# Side chains at the interface of a minibinder and a bAvd-like protein

The target is a bAvd-like domain-containing protein from the Parcubacteria group.

Target sequence: MKLFPKTSRYTLGTKIDGLIIETAGLLFTASWKKEALKLPHLQKAGAKIDELKFFFRFAWEINVLDSKKYIALSKCVDEIGKMLGGWQHQIEKKNSSGASPEEK

Starting binder sequence: QSITEELFRELKADFEAFRREPRRKKAEKGNDADERSIEYLERIVEALFSLRQLVRVAREEEEDEEAEEERKEEQ

Predicted structure:
């Protein structure tokens, strides 16, 4: 019985590496922006993390990635998603407070 | 060796350089960074590079298993 084709594994691996690189690039760009201006980059990074979750699950469903590896990758990517969400929430909360004038 | 590995190495170096920059110098570049944002960035970046390492190890393990299977088939 043949293993799942190498071509499919290579294509998925390349896509996953690309998403990680793109996420890192968005975070690096955000690091140098003022707080209020970070949000669009963080939102795009969150979307890339959602894509990563999809591709890890897809790789597992087509038997390219075994369950042990899938569980480990999923835990890591889920934690990143939670941290990104928390950071976005903090910035949204700060932007709302900073926009309000101090009045009665 | 690959372009991908070089890009990961450069990005890691860029983040380490950002970590080492004094807050004064970051402010001079217009970065009004909140301490909580710095903490989020550091933790997320560390987790992201750990994720990359897990992906890399998983791919290498799949390649090693495939090579072992091919040797068994030839015997």
């Amino acid at each position: 019985m043949k293993l799942f084709p190498k071509t499919s594994r290579y294509t998925l691996g390349t896509k996953i590496d690309g998403l990680i690189i793109e996420t890192a690039g968005l975070l690096f760009t955000a690091s140098w922006k003022k707080e209020a201006l970070k949000l669009p980059h963080l939102q795009k990074a969150g979307a890339k993390i959602d894509e990563l979750k999809f591709f890890f699950r897809f790789a597992w469903e087509i038997n390219v990635l075994d369950s042990k590896k899938y569980i480990a990758l999923s835990k890591c990517v889920d934690e990143i998603g939670k941290m990104l969400g928390g950071w976005q929430h903090q910035i949204e909360k700060k932007n709302s407070s900073g926009a309000s004038p101090e009045e009665k | 060796q690959s372009i991908t590995e070089e890009l990961f190495r450069e990005l890691k170096a860029d983040f380490e350089a950002f970590r080492r920059e004094p807050r004064r110098k970051k402010a001079e570049k217009g970065n009004d960074a909140d301490e909580r944002s710095i903490e989020y960035l550091e933790r997320i970046v560390e987790a992201l590079f750990s994720l990359r390492q897990l992906v890399r190890v998983a791919r290498e393990e799949e390649e090693d298993e495939e090579a072992e299977e091919e040797r068994k088939e030839e015997q």

Every structure and every verdict on binding here comes from a computed prediction, with nothing measured.

## Around target W87 and F28

The first mutant changes S to L at position 37, in binder helix 3, and is a far poorer predicted binder. The serine hydrogen bonds to target E35 and W87 and lies against W87. With leucine, the binder cannot be placed reliably, so there are no new contacts to interpret. A purely hydrophobic side chain may be ill suited to these polar partners. The starting sequence remains the working design.

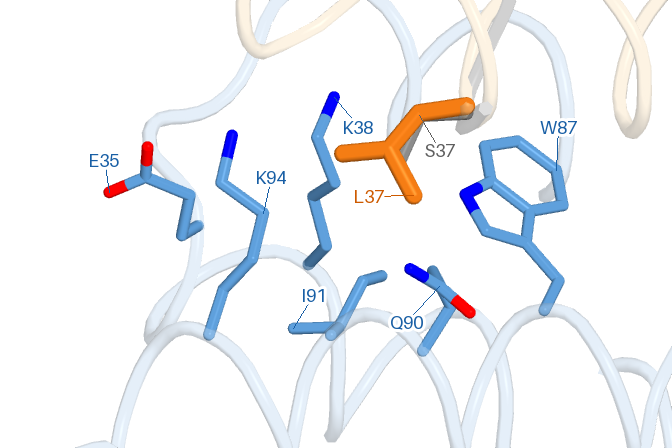
S to L at position 37 near target E35, K38 and W87, with the old side chain gray, the new one orange and target residues blue. Dashes in these pictures mark polar contacts in a single prediction; the text counts only contacts that most of the models share.

The next mutant combines F to M at position 15, Y to L at position 40 and E to W at position 66. Predicted affinity decreases, and all three are dropped. In helix 1, F15 covers target A24, L27 and F28, while methionine reaches only F28. In helix 3, Y40 spans target M83, G86 and W87, while leucine keeps only W87. W66 rests against target R9 but cannot form glutamate's salt bridge. Any of these losses could contribute.

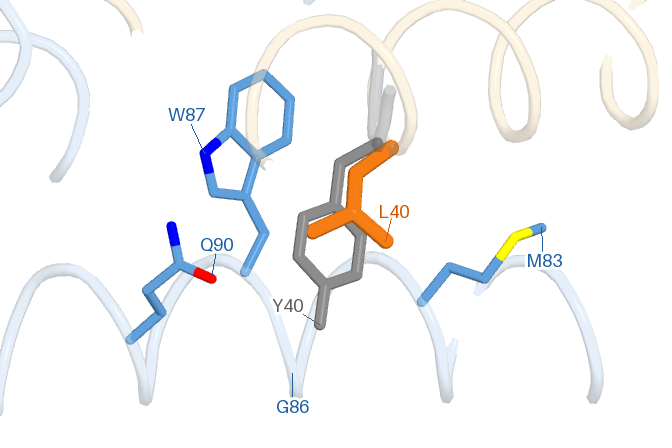
Y to L at position 40, with target M83, G86, W87 and Q90.

D to R at position 14, in helix 1, is favored by the calculation and enters the working design. Both side chains touch target F28, but arginine's flat, positive group may suit an aromatic ring better than a carboxylate does. Binder D32 also gains a hydrogen bond to the backbone of target E35, although this brings like charges together.

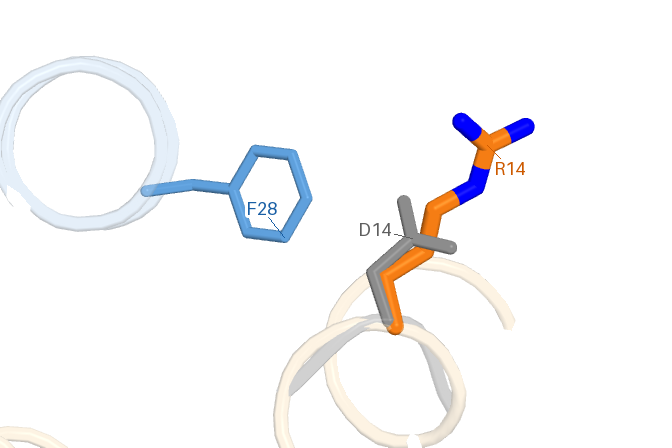
D to R at position 14, with target F28.

## The C-terminal end of helix 3

A to I at position 58 leaves predicted affinity about the same. Alanine touches target K69, and the larger isoleucine adds L73. Meanwhile, binder E61 loses its salt bridge to K69, which may offset the extra packing. Alanine stays.

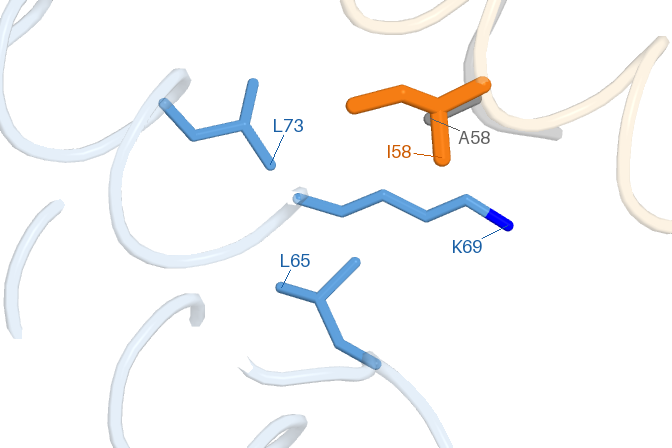
A to I at position 58, with target L65, K69 and L73.

E to F at position 66 is predicted to be harmless, though without benefit, and is not adopted. The ring keeps the contact with target K6 but gives up the salt bridge to R9, suggesting that this peripheral charge pair is dispensable.

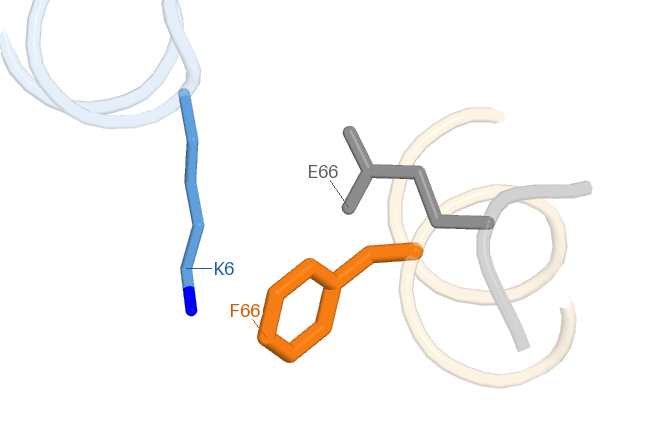
E to F at position 66 beside target K6, with the old binder laid onto the new pose.

Changing L to W at position 54, V to M at position 55 and R to Q at position 59 gives a poorer predicted binder. Residue 54 moves from target C76 to A72 and L73, and M55 keeps valine's partners, target I16 and F56. Q59 loses arginine's contact with target G13 and its salt bridge to D17, and only grazes R9. The missing charge pair or the added bulk could be responsible. The set is discarded.

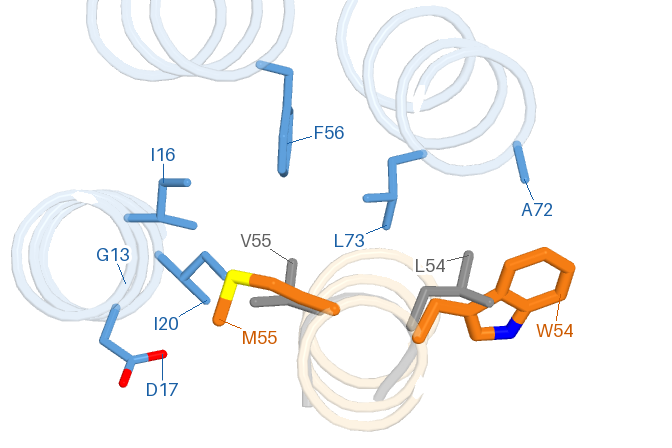
V to M at position 55 and L to W at position 54, with target I16, F56, A72 and L73.

## The hydrophobic face and its margins

Three helix 3 mutations come next: L to F at position 41, A to I at position 58 and E to L at position 62. Predicted affinity increases, and all three join the working design. L41 contacts target L27 and W87, and phenylalanine extends this to F28 and S31. I58 again adds target L73, while L62 lies along target K69, where glutamate only brushed V64 and L65. Binder F15 loses target A24 and L27, but binder V45 picks up L27. Broader hydrophobic packing plausibly explains the gain. Isoleucine alone made no difference earlier, but the credit cannot be assigned to one mutation.

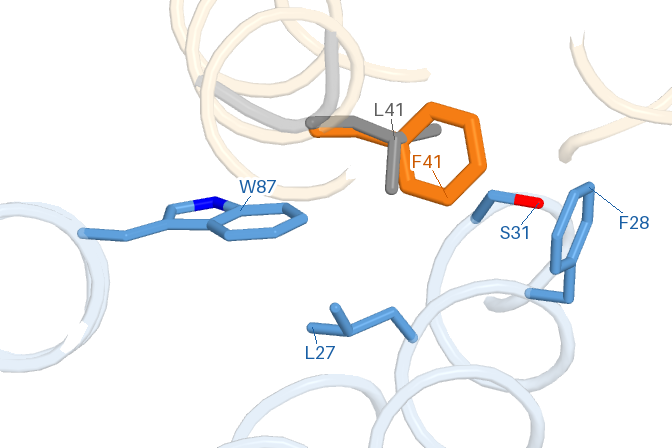
L to F at position 41, with target L27, F28, S31 and W87.

I to M at position 44 is neutral in the calculation. Both residues sit among target L27, M83, L84 and W87, so this hydrophobic patch appears to accept a branched or an unbranched chain of similar size. Isoleucine is retained.

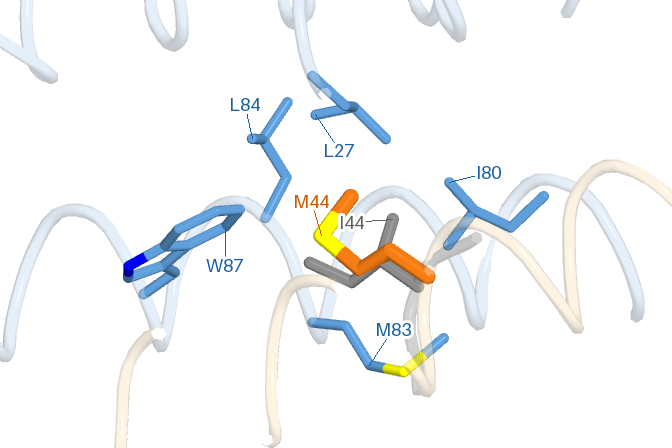
I to M at position 44, with target L27, M83, L84 and W87.

T to A at position 4, near the start of helix 1, makes an equally good predicted binder. Alanine still touches target D17, so threonine's hydroxyl seems to contribute little. The working design is unchanged.

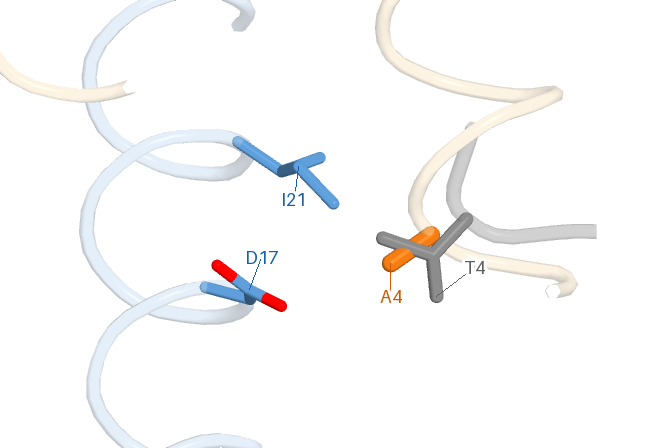
T to A at position 4, with target D17 and I21.

Together, R to S at position 14, F to L at position 41 and E to N at position 66 are disfavored by the calculation and set aside. S14 still touches target F28, but L41 gives up F28 and S31. N66 replaces salt bridges to target K6 and R9 with a hydrogen bond to R9. Since position 66 tolerated losing its charge before, the smaller side chains around F28 are the likelier cause, though neither is tested alone here.

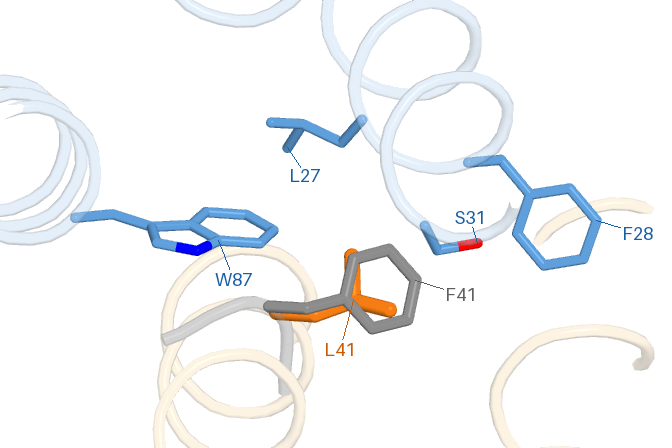
F to L at position 41, with target L27, F28, S31 and W87.

With L to M at position 54, predicted affinity holds steady. Methionine covers target A72 and L73 just as leucine does, suggesting that either medium-sized hydrophobic residue will serve. Leucine stays.

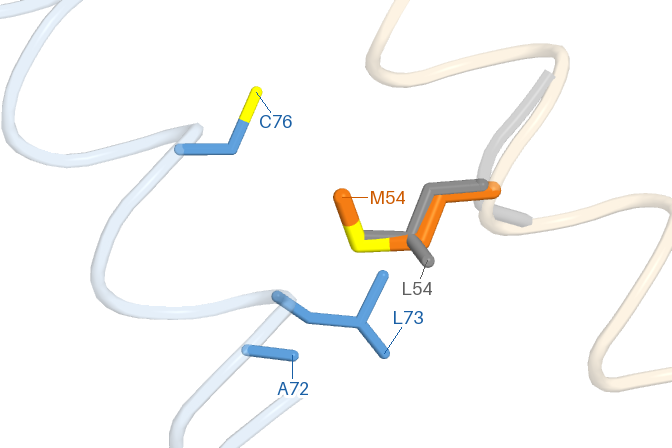
L to M at position 54, with target A72, L73 and C76.

S to Q at position 37 is predicted to be neither helpful nor harmful, and serine is kept. Glutamine trades the hydrogen bonds to target E35 and W87 for packing against K38, W87 and I91. Those bonds are therefore apparently replaceable, and a longer chain can fit. Leucine's earlier result more likely reflects its lack of polarity or its branched shape.

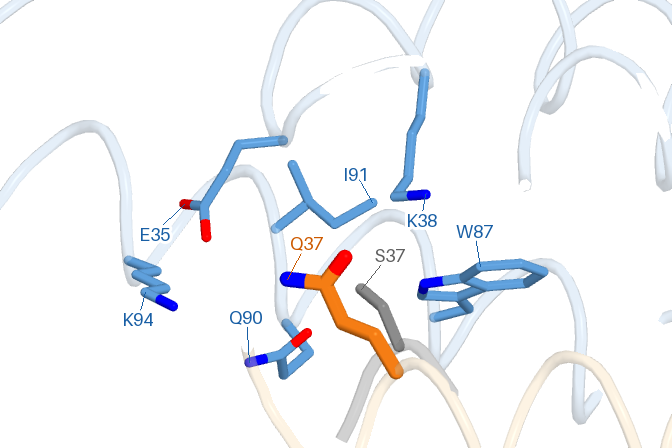
S to Q at position 37, with target E35, K38, W87 and I91.

The calculation is indifferent to I to L at position 58. Both isomers contact target K69 and L73, so the position of the branch seems unimportant here. Isoleucine remains.

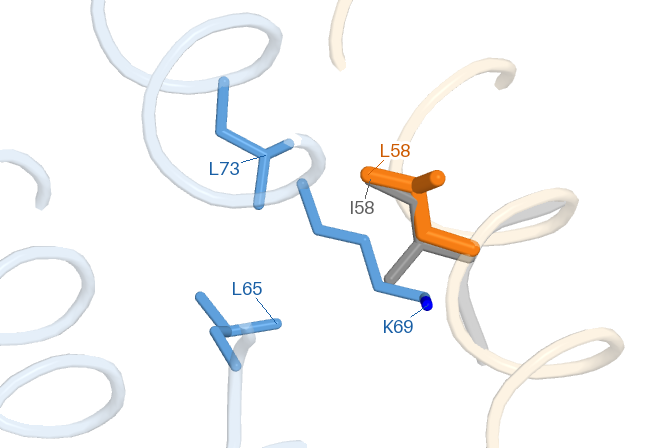
I to L at position 58, with target L65, K69 and L73.

## The binder loop and the flanking helices

A to S at position 33, in the loop before helix 3, yields a better predicted binder and is carried forward. Alanine hardly reaches target E35, whereas serine hydrogen bonds to target K38 and the backbone of S31. Binder N31 also gains a bond to that backbone, and binder K29 settles against target W32. A small hydroxyl group probably helps anchor the loop on this polar surface.

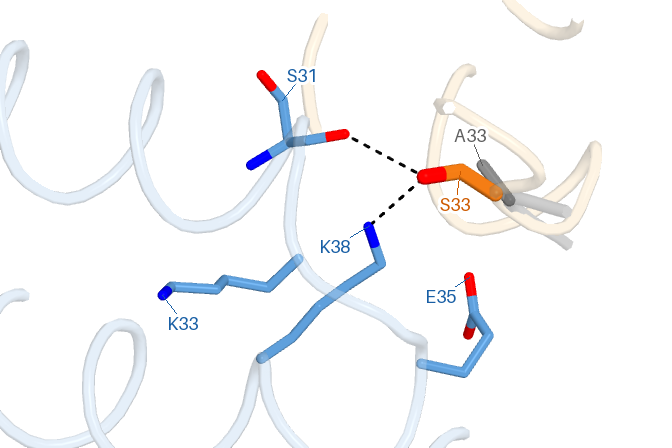
A to S at position 33, with target S31, E35 and K38.

F to V at position 8, in helix 1, is predicted to be harmful. The ring spans target D17, I20 and I21, while valine reaches only I21, probably leaving hydrophobic surface uncovered. Several loop contacts also rearrange. Phenylalanine is kept.

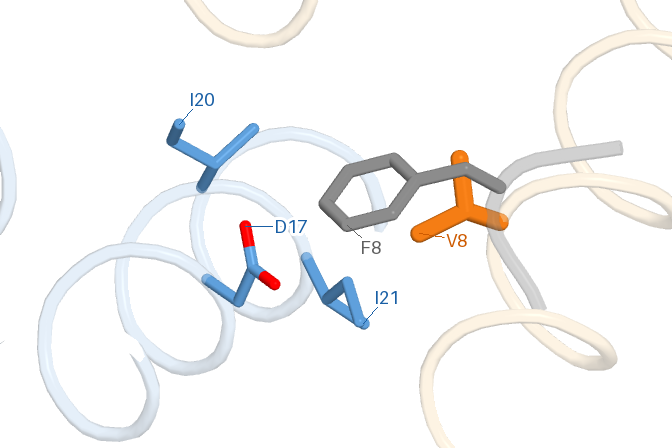
F to V at position 8, with target D17, I20 and I21.

Predicted affinity decreases with the combination of V to M at position 55, I to H at position 58 and E to V at position 70. M55 adds target L73 to I16 and F56, while the more polar H58 keeps target K69 but exchanges L73 for L65. V70 loses glutamate's salt bridge to target K6 and finds no lasting partner. Binder K29 and N31 lose contacts too. M55 has now appeared in two disfavored mutants, but never alone, so the cause is unresolved. None of the three is kept.

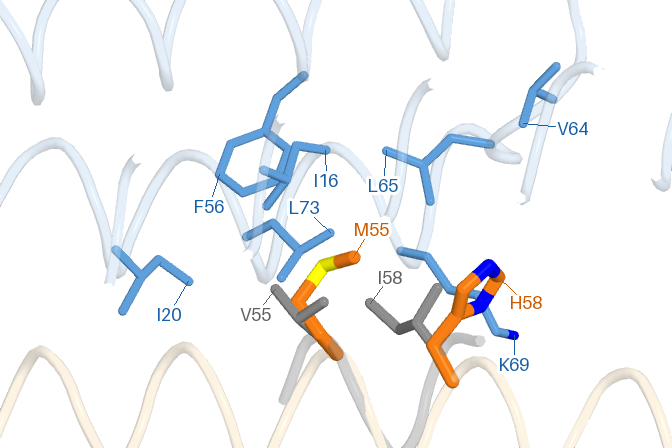
V to M at position 55 and I to H at position 58, with target I16, F56, L65, K69 and L73.

L to Q at position 11, in helix 1, is disfavored by the calculation. Leucine sits against target F28, which glutamine only skims, and binder D32 loses its salt bridge to target K34. A polar amide is probably a poor substitute for hydrocarbon beside this ring, and leucine stays.

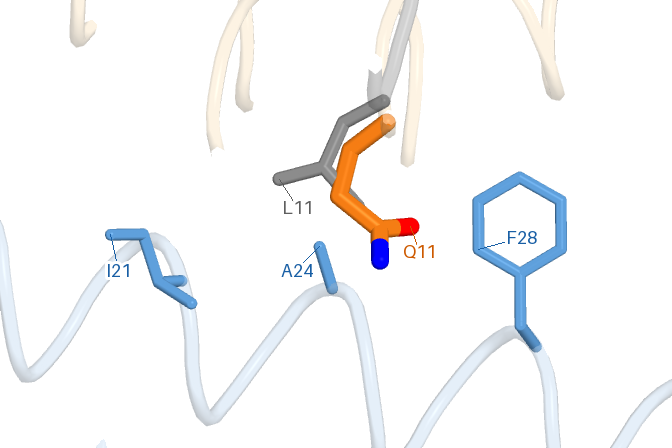
L to Q at position 11, with target I21, A24 and F28.

N to K at position 31, in the loop, gives a poorer predicted binder and is dropped. Asparagine hydrogen bonds to the backbone of target S31 and rests on W32, whereas lysine makes only glancing contact with target W32 and K34. Binder K29, D32 and S33 each lose an interaction as well. The short amide seems to organize the loop, and a positive charge may be unwelcome near the target's lysines.

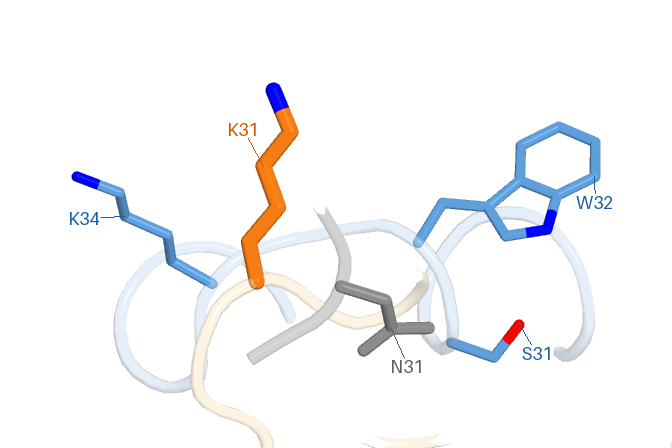
N to K at position 31, with target S31, W32 and K34.

R to E at position 36, early in helix 3, leaves predicted affinity essentially unchanged. Glutamate keeps the contact with target Q90 and adds a salt bridge to K94, while binder E70 loses its bridge to target K6. The position appears to accept either charge, and arginine is retained.

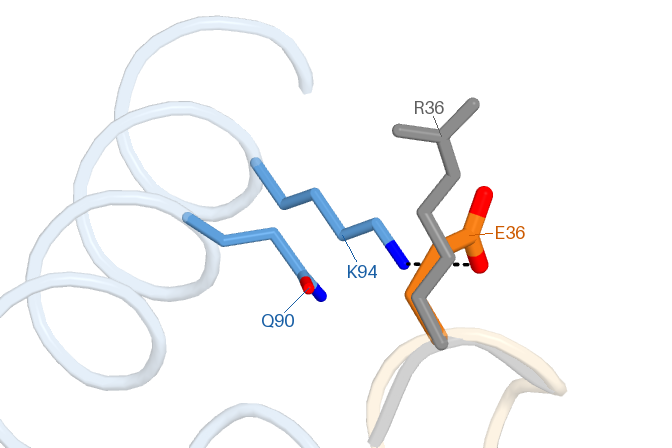
R to E at position 36, with target Q90 and K94.

## The interface as a whole

The best design overall carries D to R at position 14, A to S at position 33, L to F at position 41, A to I at position 58 and E to L at position 62. It is a far better predicted binder than the starting design, and its interface is modelled with confidence.

Final binder sequence: QSITEELFRELKARFEAFRREPRRKKAEKGNDSDERSIEYFERIVEALFSLRQLVRVIREELEDEEAEEERKEEQ

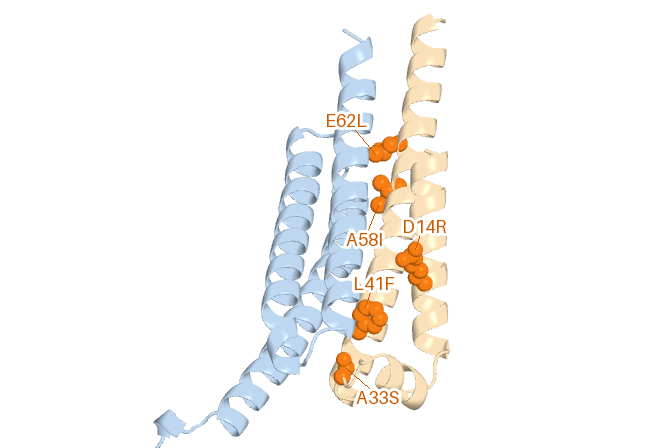
The final complex, with the target pale blue, the binder pale orange and side chains that differ from the start as orange spheres.

The predictions favor a continuous hydrophobic face on binder helix 3. Y40, F41 and I44 surround target W87, and A47, L48, L51 and V55 continue across the surface formed by target I16, I20, F56 and I80. Positions 54, 58 and 62 extend the face toward target L73 and K69. Similar aliphatic side chains are interchangeable at 44, 54 and 58, while F41 and L62 are supported only as part of a combination. Binder R52 and R59 pair with target D17, though neither is tested alone.

On binder helix 1, the calculation prefers a large ring at 8 over target I20 and I21, with leucine at 11 and arginine at 14 beside target F28. In and around the loop it favors polar residues: asparagine at 31 and serine at 33 to bond with the target S31 backbone, and serine or glutamine at 37. Positions 4, 36 and 66 appear permissive.

The predictions argue against shrinking the ring at 8, making 11 polar, putting lysine at 31 and, most strongly, putting leucine at 37.